The target is a bacterial protein containing a plasmid pRiA4b Orf3-like domain, and the sequence used here may represent just one domain of it. The binder is a minibinder of 66 residues, built from two helices joined by a loop.

Target sequence: MSSPTIYQLKIALEGTKPSIWRRVLVPSDIKLGTLHLAIQVSMGWSNAHLHQFFNRELEYYGPVELAADSEVKDESQIKLSQLLTTEHDSIRYEYDFGDGWMHLILLEKILPIDSHEKLPYCSMSKRACPPEDCGGIWGYADLQKILADPQHEQYTEMTEILGSGFDPEYVNRRKINQLLFKHCQ

Starting binder sequence: MERFLKFLLKVLMREIMRVYRALHAERMRNGYGKKPTPRQRRLIARLWFLHRIYKRVDAIYRRVRQ

The site on the target spans strands, loops and helices. The strands contribute Q52, F54, Y60, E94 and M102. The loops supply A48, H49 and L50, along with a stretch running through F97, G98, D99 and G100. Helical segments add E65, L66, D69 and W138. The surface thus mixes aromatic and aliphatic side chains with acidic groups and the accessible backbone of glycines.

In the starting design, the binder's first helix lays M13 and M17 against the target's L66 and reaches the region around the target's E94 and F97 with Y20 and R27. The binder's loop runs past the target's W138. Its second helix brings I44, L47 and H51 to the target's G98, F97 and L50, respectively.

All structures and binding outcomes described here are computational estimates, and none has been measured. Each trial makes one swap in the template, meaning the best design so far, and is compared with that template. Swaps always refer to binder positions.

The first trial makes the swap K34R in the binder's loop, and predicted binding is essentially unchanged. K34 forms a hydrogen bond to the target's W138 through its backbone, and R34 does the same. Because that bond uses main-chain atoms, it need not depend on which long, positive side chain is attached. Elsewhere the binder's R14 comes into contact with the target's A68, with no evident benefit. The starting design remains the template.

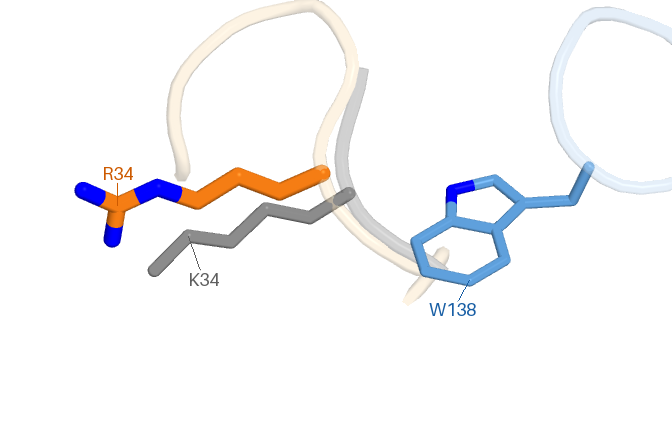
The K34R swap beside the target's W138, with the old side chain in gray, the new one in orange and target residues in blue. In every panel, a dashed line is a polar contact in that particular model; only those that persist from model to model count as bonds in the text.

Next comes L23V in the first helix, which leaves predicted binding about where it was. Leucine only grazes the target's F97, and the shorter valine does likewise. Trimming a hydrophobic side chain can be costly when it fills a pocket, but this one appears to have little contact to lose. The template keeps L23.

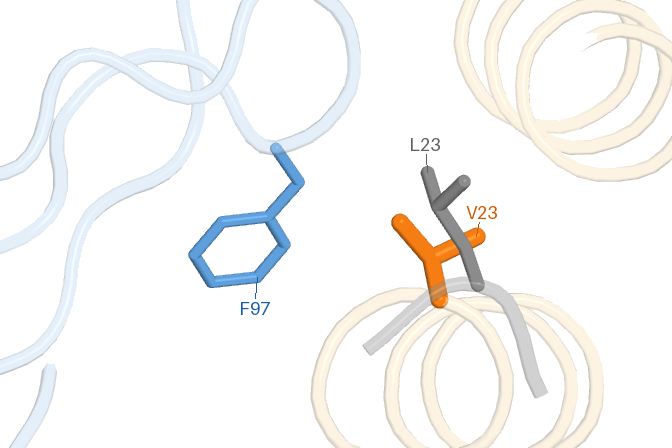
The L23V swap, shown with the target's F97.

Trial 3 introduces P36I in the loop, a swap that is expected to hurt binding. The proline ring rests against the target's W138, whereas isoleucine makes only glancing contact. Proline often sits well on the flat face of an aromatic ring, and it also restricts the backbone, which can hold a loop in shape. Isoleucine is hydrophobic too, but it may reproduce neither the fit nor the stiffness. P36 stays.

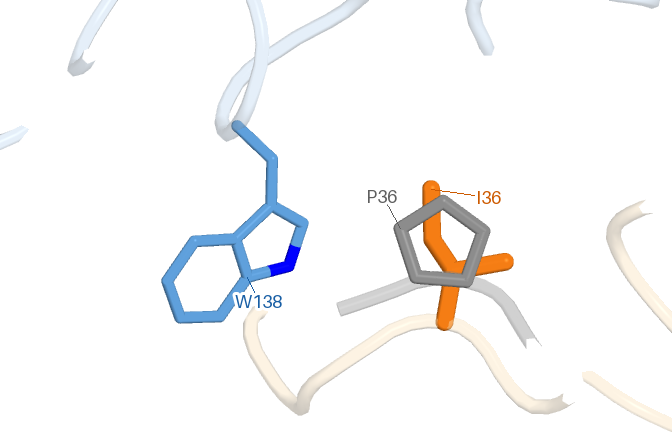
The P36I swap, shown with the target's W138.

At the same position, P36F is predicted to diminish binding sharply. The modelled complex is too uncertain to say where the phenylalanine sits, so there are no new contacts to compare with the proline's contact with the target's W138. The larger ring may be hard to accommodate, or the loop may need proline's constraint. Both replacements suggest that hydrophobic character alone is not enough here, and the template again retains P36.

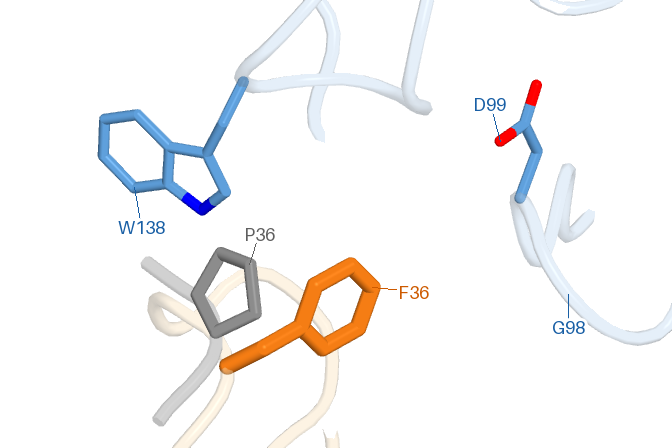
The P36F swap, shown with the target's G98, D99 and W138.

Trial 5 moves to the second helix with K55Y, and predicted binding is reduced. Lysine lies at the fringe of the interface, just brushing the target's A48, and tyrosine makes similarly faint contact with the target's L50. These contacts do not explain the decline. Losing a positive charge opposite a site with several acidic residues could contribute, but that is conjecture. The swap is discarded.

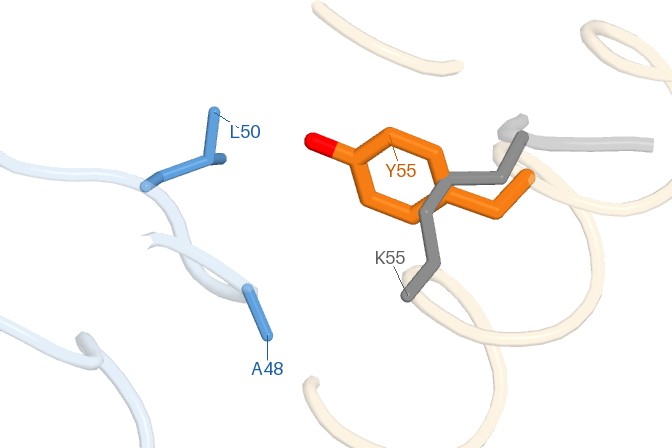
The K55Y swap, shown with the target's A48 and L50.

In trial 6, R27N in the first helix is computed to be unfavorable for binding. Arginine forms a salt bridge with the target's E94 and hydrogen bonds to the backbone of the target's F97 and G98. Its long side chain ends in a flat, charged group that can serve several acceptors at once. Asparagine, shorter and neutral, makes no lasting contact with the target, and the loss of this network is the likely cause. A new contact between the binder's H51 and the target's H49 does not compensate, so R27 is kept.

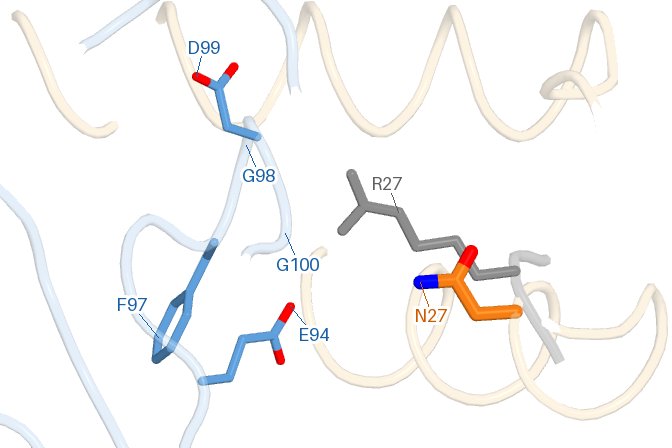
The R27N swap, shown with the target's E94 and the loop from F97 to G100.

Trial 7 makes the swap H51W in the second helix, and predicted binding is improved. In the template, histidine leans against the target's L50. Tryptophan preserves that contact, extends across the target's H49 and forms a hydrogen bond with it. The indole ring offers a broader surface than histidine while still carrying a hydrogen-bond donor, a combination that seems to suit a patch where a polar ring adjoins a leucine. The design with W51 becomes the template.

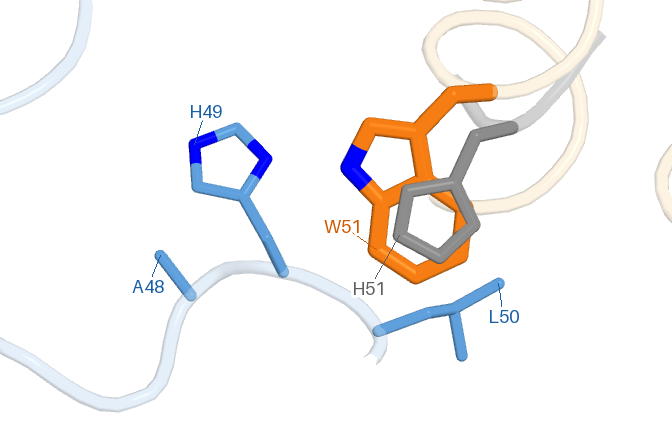
The H51W swap, shown with the target's A48, H49 and L50.

Trial 8 tries K34R on this new template, with no appreciable change in predicted binding. The backbone hydrogen bond to the target's W138 is present with either residue. A swap can behave differently once another part of the interface has changed, but W51 does not seem to alter what this loop position needs. K34 remains.

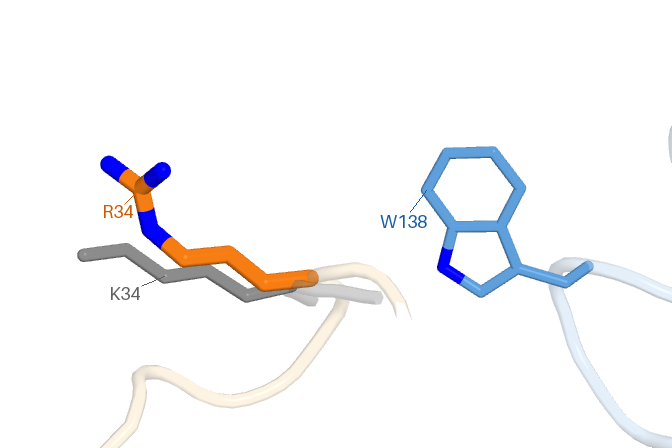
The K34R swap in the design carrying W51, shown with the target's W138.

In trial 9, W48K in the second helix is predicted to boost binding. Despite its size, the tryptophan has no consistent contact with the target. Lysine lies against the target's G98 and forms a salt bridge with the target's D99. The hydrocarbon part of a lysine can cover a surface while its charged tip pairs with a carboxylate, which plausibly suits this glycine and aspartate pair. The binder's W51 also gains a hydrogen bond to the backbone of the target's A48, so some of the benefit may be indirect. K48 joins W51 in the template.

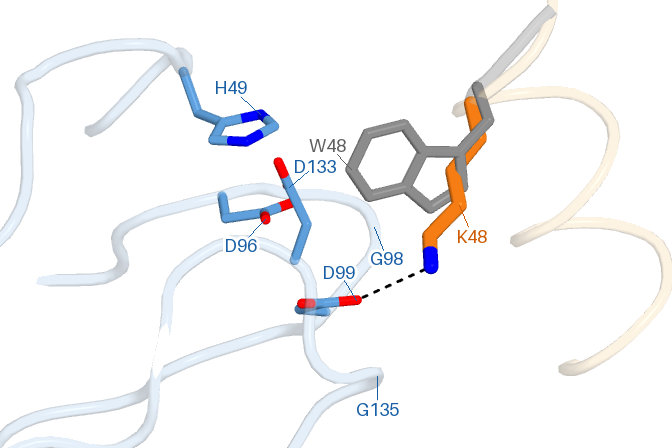
The W48K swap, shown with nearby target residues including H49, D96, G98 and D99.

Trial 10 applies K34R to the updated template, and predicted binding again holds steady. Arginine keeps the same backbone hydrogen bond to the target's W138 that lysine makes. The two residues have now proved interchangeable in three modelled backgrounds, as one would expect for a contact made by the main chain. The template is left as it is.

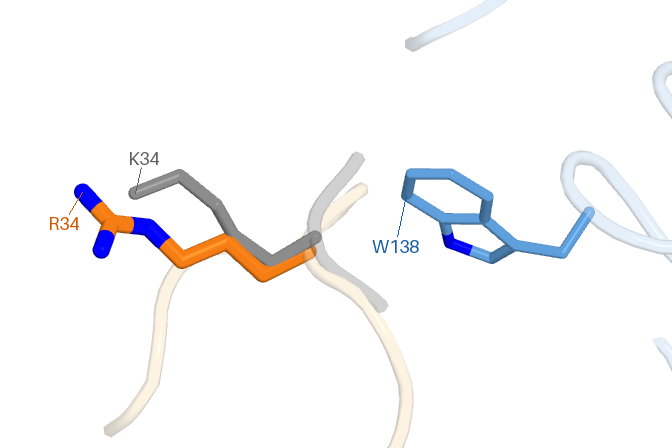
The K34R swap in the design carrying K48 and W51, shown with the target's W138.

With E15L in the first helix, trial 11 leaves predicted binding effectively unchanged. Neither glutamate nor leucine makes a persistent contact with the target. Exchanging a charge for a hydrophobic group is a substantial chemical change, but here it apparently falls too far from the interface to matter. E15 is retained.

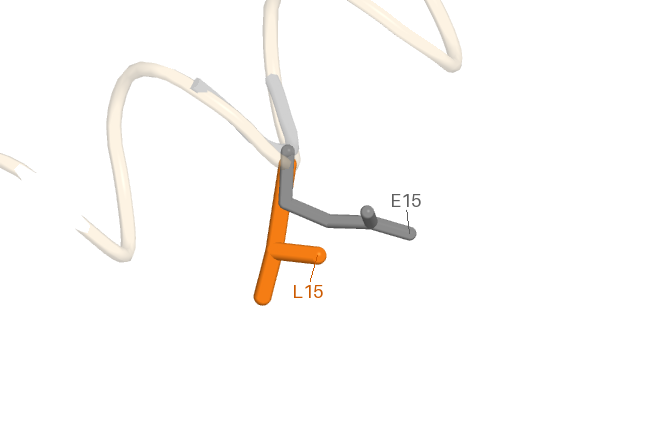
The E15L swap, with no target residue close enough to be drawn.

Trial 12 tests H24Q, also in the first helix, and its computed effect on binding is neutral. In the template, histidine sits against the target's F54 and hydrogen bonds to the target's Y60. Glutamine's amide preserves the bond to Y60, but the contact with F54 goes. Elsewhere, the binder's R21 gains a hydrogen bond to the target's Q52 and the backbone of the binder's G33 gains one to the target's W138, while the binder's Y20 loses its packing against Q52. These changes may offset one another, or each may simply count for little. H24 stays.

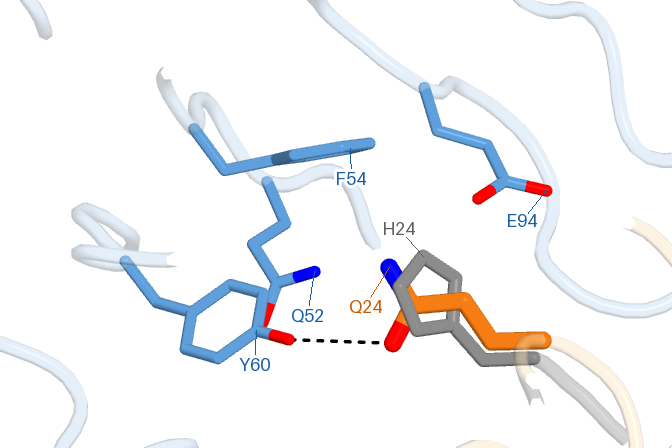
The H24Q swap, shown with the target's Q52, F54, Y60 and E94.

Trial 13 places L47E in the second helix, and predicted binding is about the same. Leucine lies against the target's F97. Glutamate maintains that contact and adds a hydrogen bond to the backbone of the target's G98, but it also brings a negative charge close to the target's D96. A reasonable reading is that repulsion cancels what the new bond offers, a reminder that a polar group has to be judged with all its neighbours. The template keeps L47.

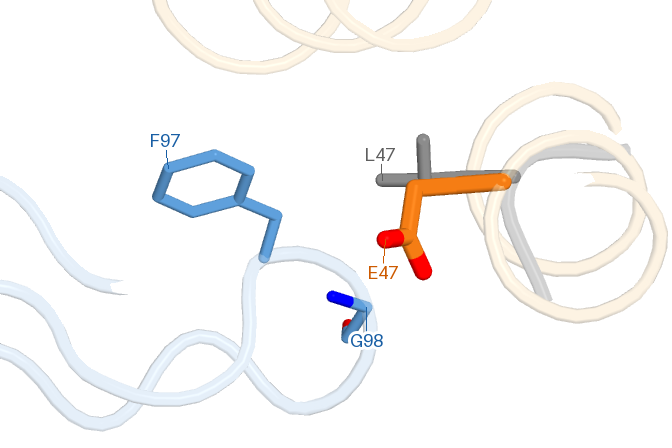
The L47E swap, shown with the target's F97 and G98.

Trial 14 returns to position 24 with H24S, which is expected neither to help nor to hurt binding. Serine holds on to neither of histidine's partners, the target's F54 and Y60. The binder also loses the packing of Y20 against the target's Q52, the salt bridge from R27 to the target's E94 and the backbone bond from K34 to the target's W138, while its M17 gains contact with the target's F97. The contacts do not explain why so many losses cost so little. Together with H24Q, the result suggests that position 24 is tolerant, and it cautions against attributing the effect of R27N to the salt bridge alone. The swap is not carried forward.

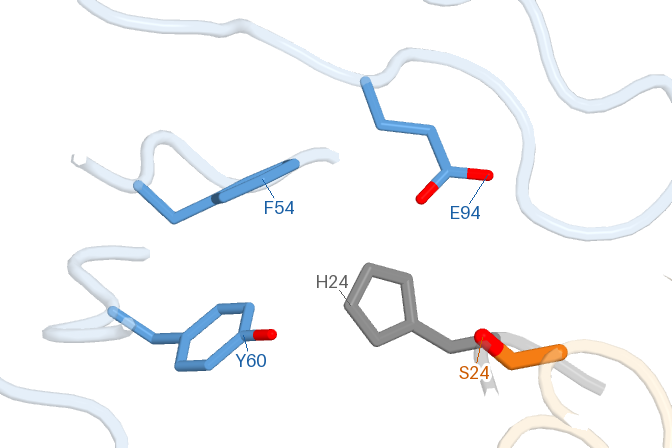
The H24S swap, shown with the target's F54, Y60 and E94.

In trial 15, Y20I in the first helix reduces predicted binding. Tyrosine nestles against the target's Q52, E94 and F97, and hydrogen bonds to Q52 and E94. Isoleucine retains only the contact with F97. Lacking both the broad ring and the hydroxyl, it seems able to serve just the nonpolar part of this mixed surface. The binder's W51 also loses its hydrogen bond to the target's H49, and a new backbone bond from the binder's G33 to the target's W138 does not make up the difference. Y20 is kept.

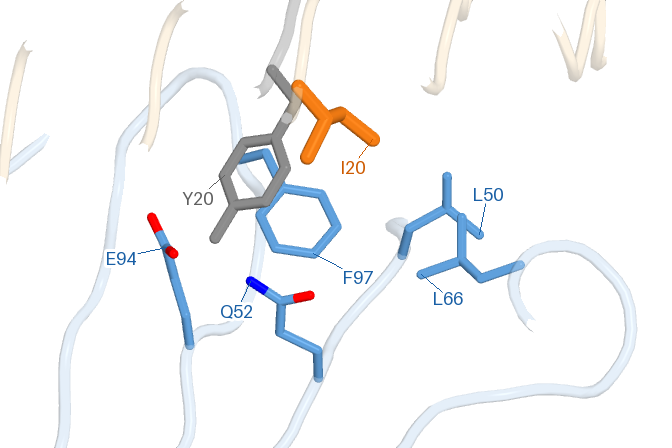
The Y20I swap, shown with the target's L50, Q52, L66, E94 and F97.

Trial 16 makes the swap K48R, and predicted binding hardly moves. Arginine preserves the salt bridge with the target's D99 but gives up lysine's contact with the target's G98, while the binder's G33 gains a backbone hydrogen bond to the target's W138. Since both basic residues fare alike, a positive charge within reach of D99 is probably the useful feature at this position. The template retains K48.

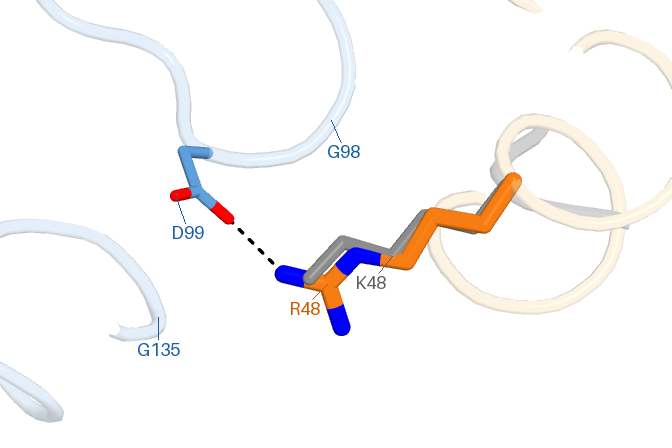
The K48R swap, shown with the target's G98, D99 and G135.

In trial 17, K35R in the loop leaves predicted binding much as before. Lysine and arginine both lie along the target's W138, as long side chains often do on an aromatic ring. The binder's Y32 gains contact with the target's E14 and a hydrogen bond to the backbone of the target's M102, and the binder's G33 gains a backbone bond to W138. These additions bring no clear computed advantage, so K35 remains.

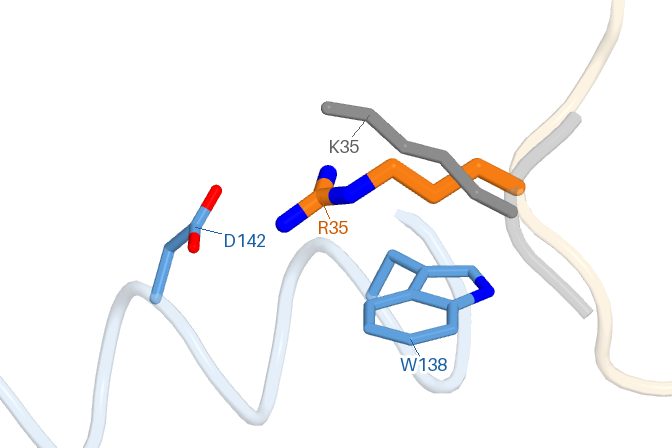
The K35R swap, shown with the target's W138 and D142.

The best design overall is the template produced by trial 9, which differs from the start by H51W and W48K. Its predicted binding is greatly improved over that of the starting design, and its interface is modelled with confidence.

Final binder sequence: MERFLKFLLKVLMREIMRVYRALHAERMRNGYGKKPTPRQRRLIARLKFLWRIYKRVDAIYRRVRQ

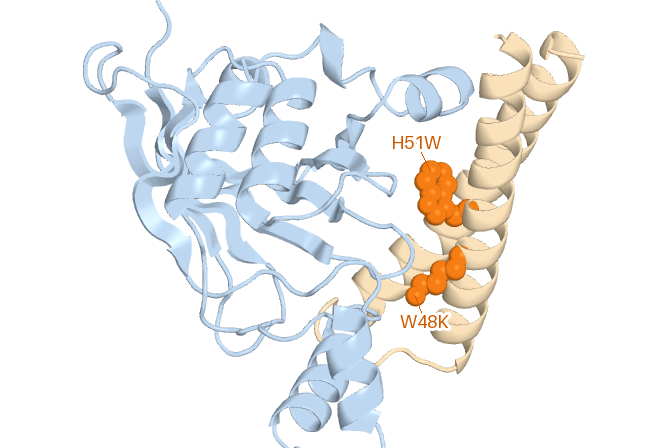
The whole final complex, with the target in pale blue, the binder in pale orange and the side chains that differ from the start as orange spheres.

Against this target, the predictions favor a binder that combines close packing with well-placed polar groups. On the first helix, they favor tyrosine at position 20, whose ring and hydroxyl match the target's Q52, E94 and F97, and arginine at position 27, which reaches E94 and the backbone of F97 and G98. In the loop, they favor proline at position 36 against the target's W138. On the second helix, they favor lysine or arginine at position 48 to pair with the target's D99, and tryptophan at position 51 to cover and hydrogen bond with the target's patch from A48 to L50.

The binder's M13 and M17 against the target's L66, R14 paired with D69, Y32 against M102 and I44 against G98 complete the modelled interface, though no trial tests their importance. Binder positions 15, 23, 24, 34, 35 and 47 tolerate the swaps tried without a predicted gain. The predictions argue against a short, neutral residue at 27, a purely aliphatic one at 20, isoleucine or especially phenylalanine at 36, and tyrosine in place of K55. They favor bulk only where it meets a matching surface, as tryptophan does at position 51 but not at 48.